# Fitting a minibinder to a ClbS/DfsB helical bundle

How does a small protein grip a helical surface where greasy side chains lie among glutamates and arginines? Covering hydrocarbon is favorable, but stripping water from a charge is costly unless a partner takes its place. Our target, a ClbS/DfsB family four-helix bundle protein from Actinomycetota, poses this problem. Every structure and outcome here is computed rather than measured.

Target sequence: MGIPSRQEALAILHEGQEALDSLVEQLSPTDLARPATIGGGDWSAKDLIGHMAFCEEIALVTIEAWLRGERPPIEETFTAGETDEQNAWNQERKQSWSLDRVRGESAATHRQLVAAIEGMTDQEWTSRRPFEGDDAHEDLGTELGDVLGAPDRPFGHAFAHLPDLEAYARSVASR

Starting binder: DRYELLIIRFPYKKNGSYFYLVTVRDLDDPDGPVDVAYSDDLDELEEALLEEFGDDPDLREFIREVFEEFEEEELR

Each mutant is built on the incumbent, the best design so far. Changed residues belong to the binder, and the partners they touch belong to the target.

## E4R, R25Y and E74P

Q: Glu4 and Glu74 form salt bridges with target Arg111 and Arg101, respectively, while Arg25 sits near Arg111. Suppose we introduce E4R, R25Y and E74P. What happens to binding?

A: It probably weakens greatly, and no reliable pose emerges. Removing both acids, and putting proline in a helix, may outweigh any relief of repulsion at position 25.

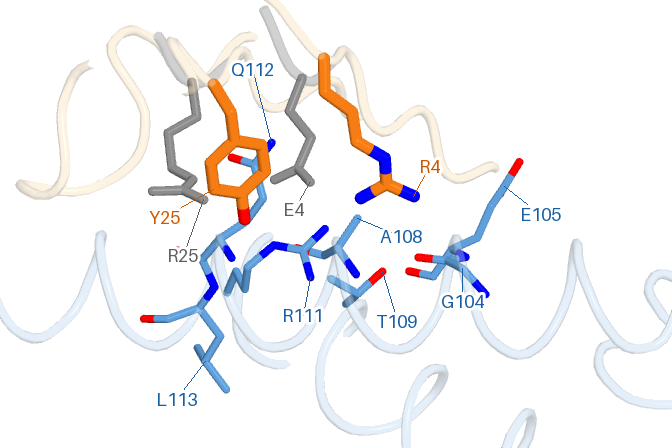
E4R and R25Y overlaid on the incumbent's pose near target Arg111 and Gln112, with old side chains gray, new ones orange and target residues blue. Here and below, any dashes link polar atoms that lie close in one sampled model; the discussion ignores those that don't recur across predictions.

## I8W and F19E

Q: Ile8 rests against target Glu57, and Phe19 covers Val61, Pro73 and Ile74. With I8W and F19E, does binding drop?

A: Yes, predicted binding drops sharply, with no trustworthy placement. Glutamate probably suits that nonpolar patch poorly, though tryptophan's bulk may contribute.

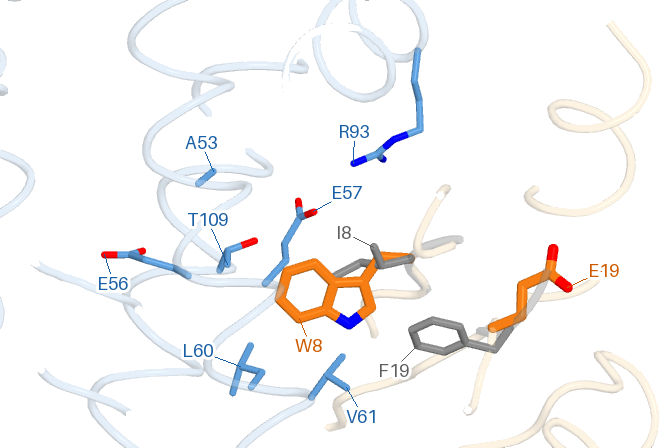
I8W and F19E overlaid on the incumbent's pose near target Glu57 and Val61.

## E4T and F10L

Q: Glu4 pairs with target Arg111, while Phe10 contacts Phe54, Glu57, Val61 and Ile74. How does E4T with F10L compare with the incumbent?

A: It is predicted to bind far more weakly. Without a dependable structure, we cannot separate losing the charge from losing the ring.

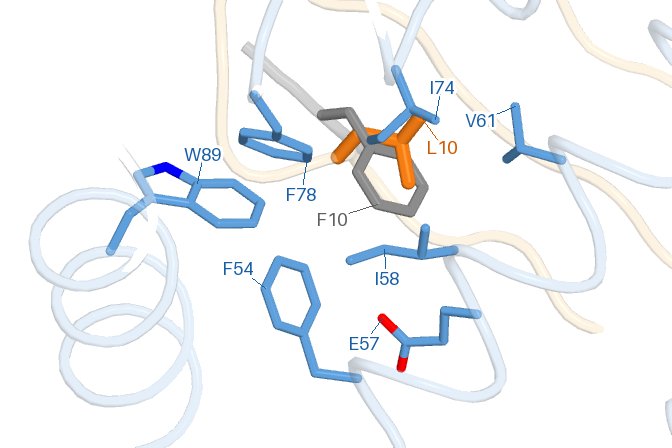
F10L overlaid on the incumbent's pose near target Phe54 and Ile74.

## I8V, F19M and L21F

Q: Ile8 touches target Glu57, Phe19 spans Val61, Pro73 and Ile74, and Leu21 meets Val61. What happens if we make I8V, F19M and L21F?

A: Binding probably weakens. Val8 keeps Glu57 and Phe21 adds Leu60, but Met19 retains only Pro73. Binder Leu6 also loses Ala108, and binder Asp31 approaches the like-charged Glu118. Thinner coverage at position 19 is one plausible cause.

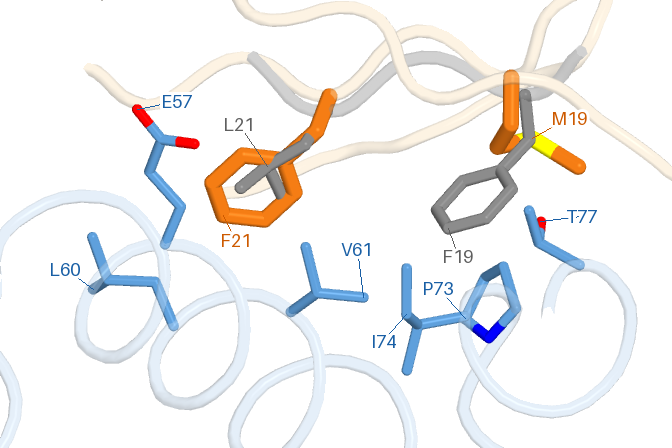
F19M and L21F beside target Leu60, Val61 and Pro73.

## F10M and K13E

Q: Phe10 lies against target Phe54, Glu57, Val61 and Ile74, while loop residue Lys13 touches Thr77 and pairs with Glu82. Judge F10M with K13E: does binding drop?

A: No, predicted binding climbs, and both changes carry forward. Met10 contacts Phe54, Glu57 and Ile58, while Glu13 only grazes Thr77. Binder Arg9 gains a backbone hydrogen bond to Arg93, Tyr18 reaches Trp89, and Pro11 gains Phe54 but loses its bond to Thr77. Flexible methionine may help the strand settle, although neither change is tested alone.

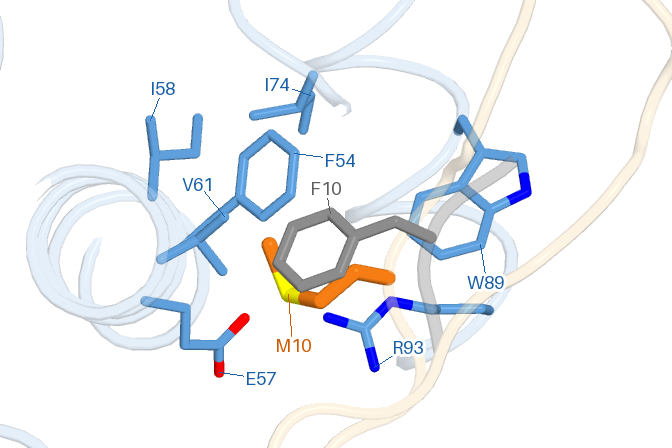
F10M among target Phe54, Glu57 and Ile58.

## L5V, L6N and F19E

Q: Leu5 brushes target Gln112, Leu6 contacts Ala108, Thr109 and Gln112, and Phe19 covers the Val61 patch. What would L5V, L6N and F19E do?

A: Binding would probably weaken greatly, and the model finds no convincing arrangement. Both mutants containing F19E fare badly, suggesting a cost for burying charge, but polar Asn6 could also hurt.

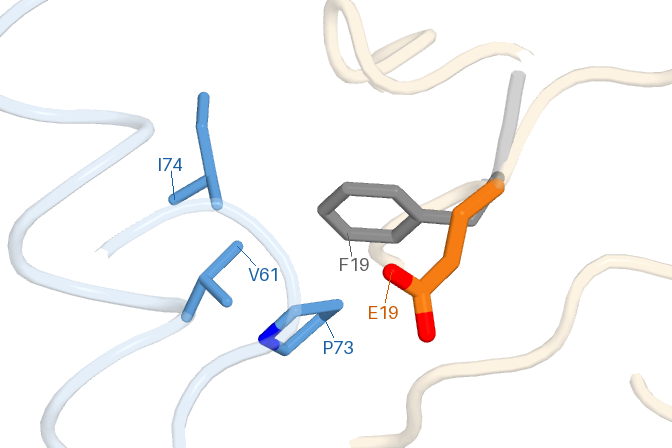
F19E overlaid on the incumbent's pose near target Val61, Pro73 and Ile74.

## T23Y, A37Y and E74Q

Q: Thr23 hydrogen-bonds to target Gln112, Ala37 skims Glu64, and Glu74 pairs with Arg101. Does binding fall with T23Y, A37Y and E74Q?

A: Yes, computed binding falls steeply, leaving the pose uncertain. Two tyrosines may crowd the sheet, and neutral glutamine cannot form a salt bridge.

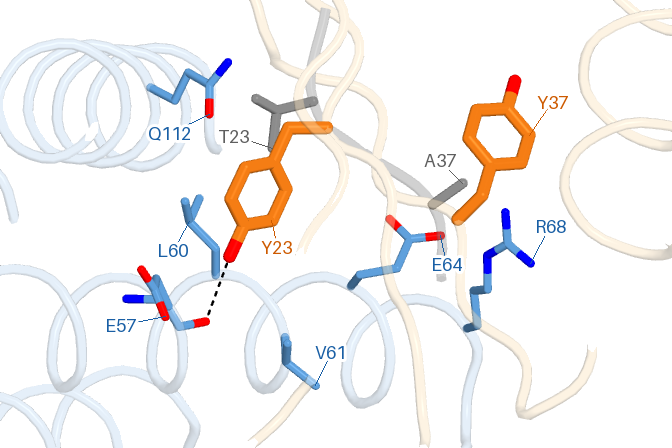
T23Y and A37Y near target Glu64 and Gln112.

## K14Y and E74T

Q: Loop residue Lys14 forms a salt bridge with target Glu82, as Glu74 does with Arg101. How does K14Y with E74T compare?

A: It is expected to bind much more weakly than the incumbent, and has no credible pose. Losing either charge pair, or both, could explain this.

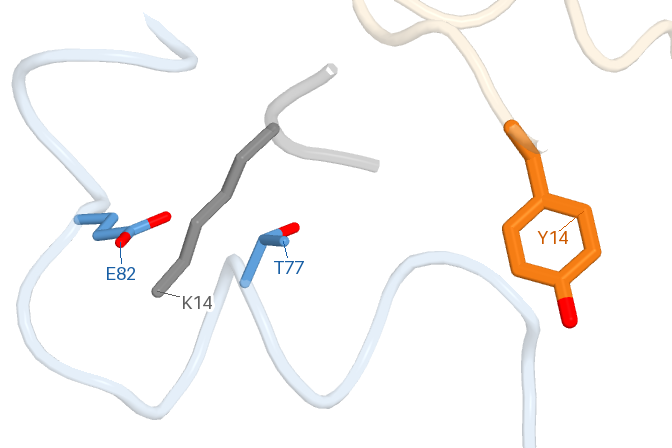
K14Y overlaid on the incumbent's pose near target Thr77 and Glu82.

## E4T

Q: Glu4, on the first strand, touches target Ala108, pairs with Arg111 and makes a backbone hydrogen bond to Gln112. Suppose E4T comes alone. What happens?

A: Predicted binding weakens greatly. Thr4 keeps only a glancing contact with Gln112, and binder Arg25 no longer sits near Arg111. This isolates Glu4's importance, probably as a charged anchor, and suggests that F10L need not explain the earlier loss.

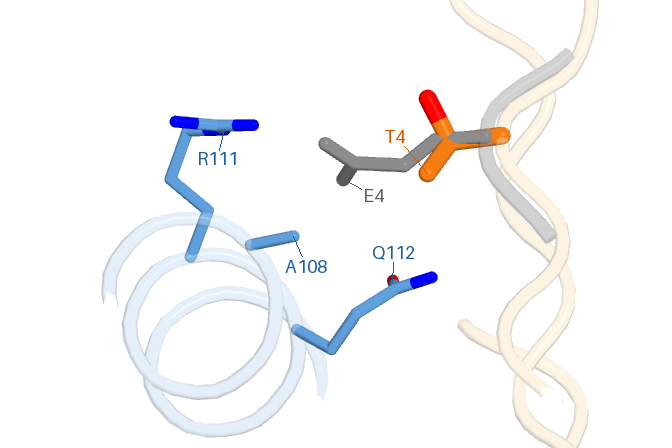
E4T beside target Ala108, Arg111 and Gln112.

## T23I and V34L

Q: Thr23 hydrogen-bonds to target Gln112, and loop residue Val34 rests on Ala115 and Ala116. Judge T23I with V34L: does binding drop?

A: Yes, modelled binding drops sharply. Ile23 touches Gln112 without the hydrogen bond, and Leu34 trades Ala115 for Gln112. Binder Glu4 and Arg9 lose their backbone bonds, and Leu6 loses Thr109. The missing hydroxyl or added bulk may unseat the sheet.

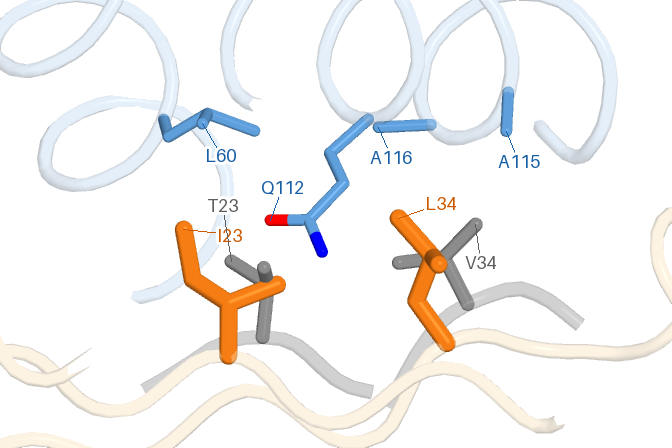
T23I and V34L near target Gln112, Ala115 and Ala116.

## I8V and R9L

Q: Ile8 meets target Glu57, and Arg9 makes a backbone hydrogen bond to Arg93. How does I8V with R9L compare with the incumbent?

A: It is predicted to bind more tightly and becomes the incumbent. Val8 keeps Glu57, Leu9 lies against Trp89 and Arg93, and binder Glu74 gains a salt bridge to Arg93. Replacing a positive charge beside that arginine with hydrocarbon plausibly helps, though valine's share is unknown.

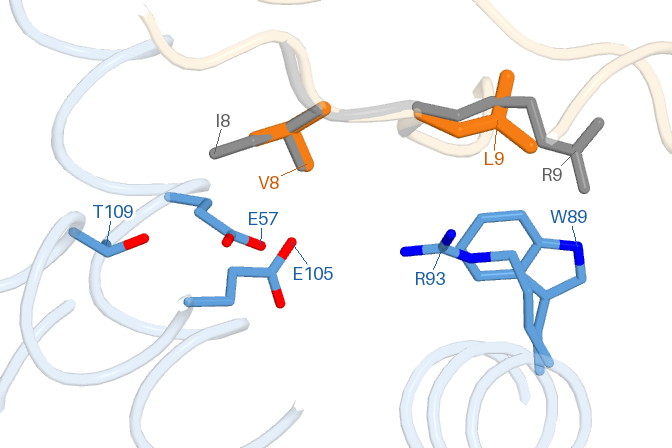
I8V and R9L near target Glu57, Trp89 and Arg93.

## P11S and T23N

Q: Pro11 nestles among target Phe54, Ile74 and Trp89, while Thr23 bonds to Gln112. What if we introduce P11S and T23N?

A: Binding probably weakens severely, with no reliable placement. Serine offers those nonpolar neighbors little surface, and asparagine may miss threonine's hydrogen-bond geometry.

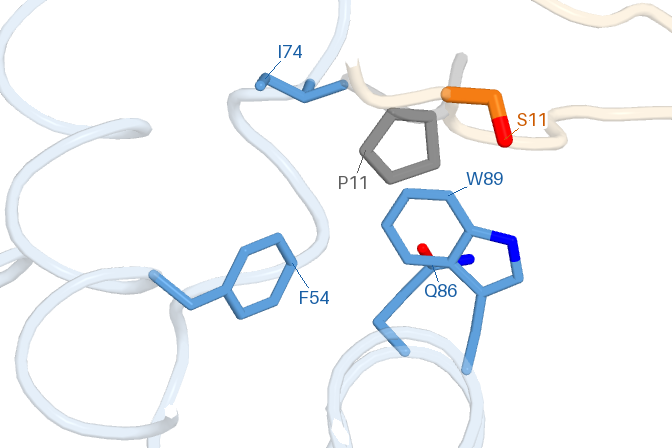
P11S overlaid on the incumbent's pose near target Phe54, Ile74 and Trp89.

## Y12D

Q: Tyr12, ending the first strand, leans on target Pro73. Does Y12D reduce binding?

A: No, predicted binding rises, and the change is kept. Asp12 scarcely reaches Pro73, and binder Met10 loses a Val61 contact present in the incumbent, but binder Glu13 gains a hydrogen bond to Glu75's backbone. Removing the ring may let the adjoining loop reposition.

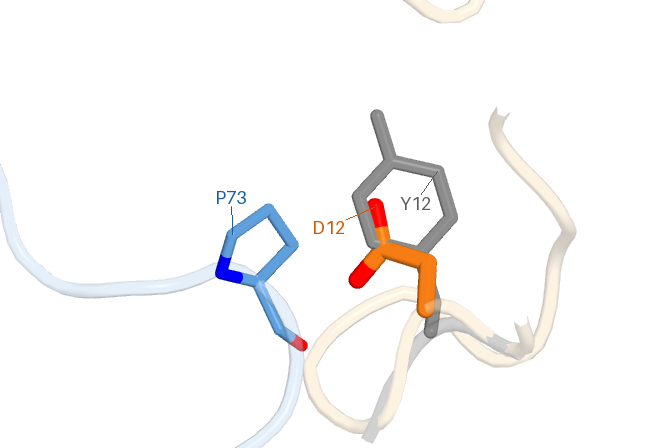
Y12D beside target Pro73.

## E4F and E13R

Q: Glu4 engages target Ala108, Arg111 and Gln112, while Glu13 bonds to the backbones of Pro73 and Glu75. How does E4F with E13R compare?

A: It is predicted to bind more weakly. Phe4 touches Ala108 and Gln112, and Arg13 contacts Thr77 and pairs with Glu85. These gains apparently fail to repay the lost salt bridge and hydrogen bonds.

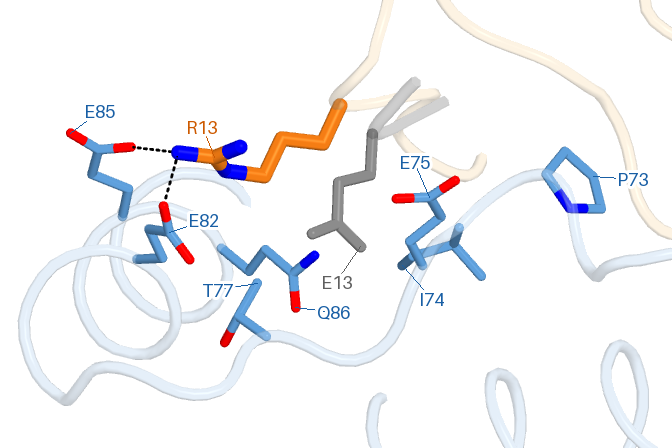
E13R near target Glu75, Thr77 and Glu85.

## E13F, V24I and V34P

Q: Glu13 bonds to target Pro73 and Glu75, Val24 grazes Gln112, and Val34 covers Ala115 and Ala116. Suppose we make E13F, V24I and V34P. What happens?

A: Binding likely improves, and all three are kept. Phe13 lies against Glu85, Gln86 and Trp89, while Ile24 and Pro34 keep their predecessors' contacts. Aromatic packing is a plausible reason, but proline may also stiffen its loop.

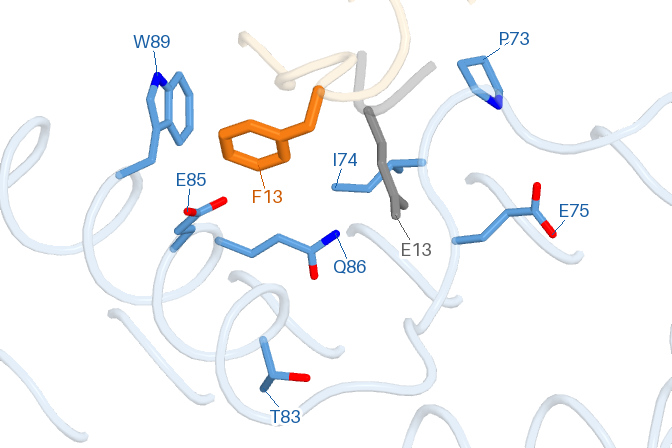
E13F beside target Glu85, Gln86 and Trp89.

## What this target wants

That last mutant is the best overall and is predicted to bind far better than the start. It carries I8V, R9L, F10M, Y12D, K13F, V24I and V34P.

Final binder: DRYELLIVLMPDFKNGSYFYLVTIRDLDDPDGPPDVAYSDDLDELEEALLEEFGDDPDLREFIREVFEEFEEEELR

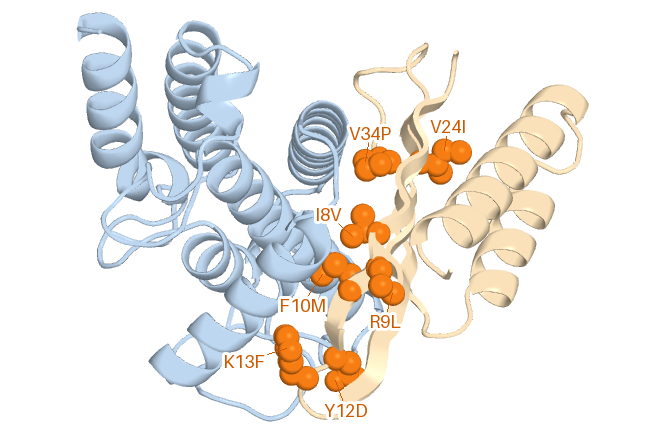
The final complex, with the target pale blue, the binder pale orange and side chains differing from the start as orange spheres.

The predictions favor a largely nonpolar binder face held by well-placed polar groups. Met10 and Pro11 cover target Phe54, while Phe19, Leu21 and Tyr38 surround Val61, and Leu9, Phe13 and Tyr18 gather around Trp89. They also favor glutamate at binder position 4 for Arg111 and, less certainly, glutamate at 74 for Arg93 and Arg101, threonine at 23 for Gln112, and a compact residue at 34. At position 12, aspartate is preferred to tyrosine.

The clearest thing to avoid is giving up Glu4. Combined changes also caution against charge at 19, polar replacements at 6 and 11, bulk at 23 and 37, and removing the charges at 14 and 74.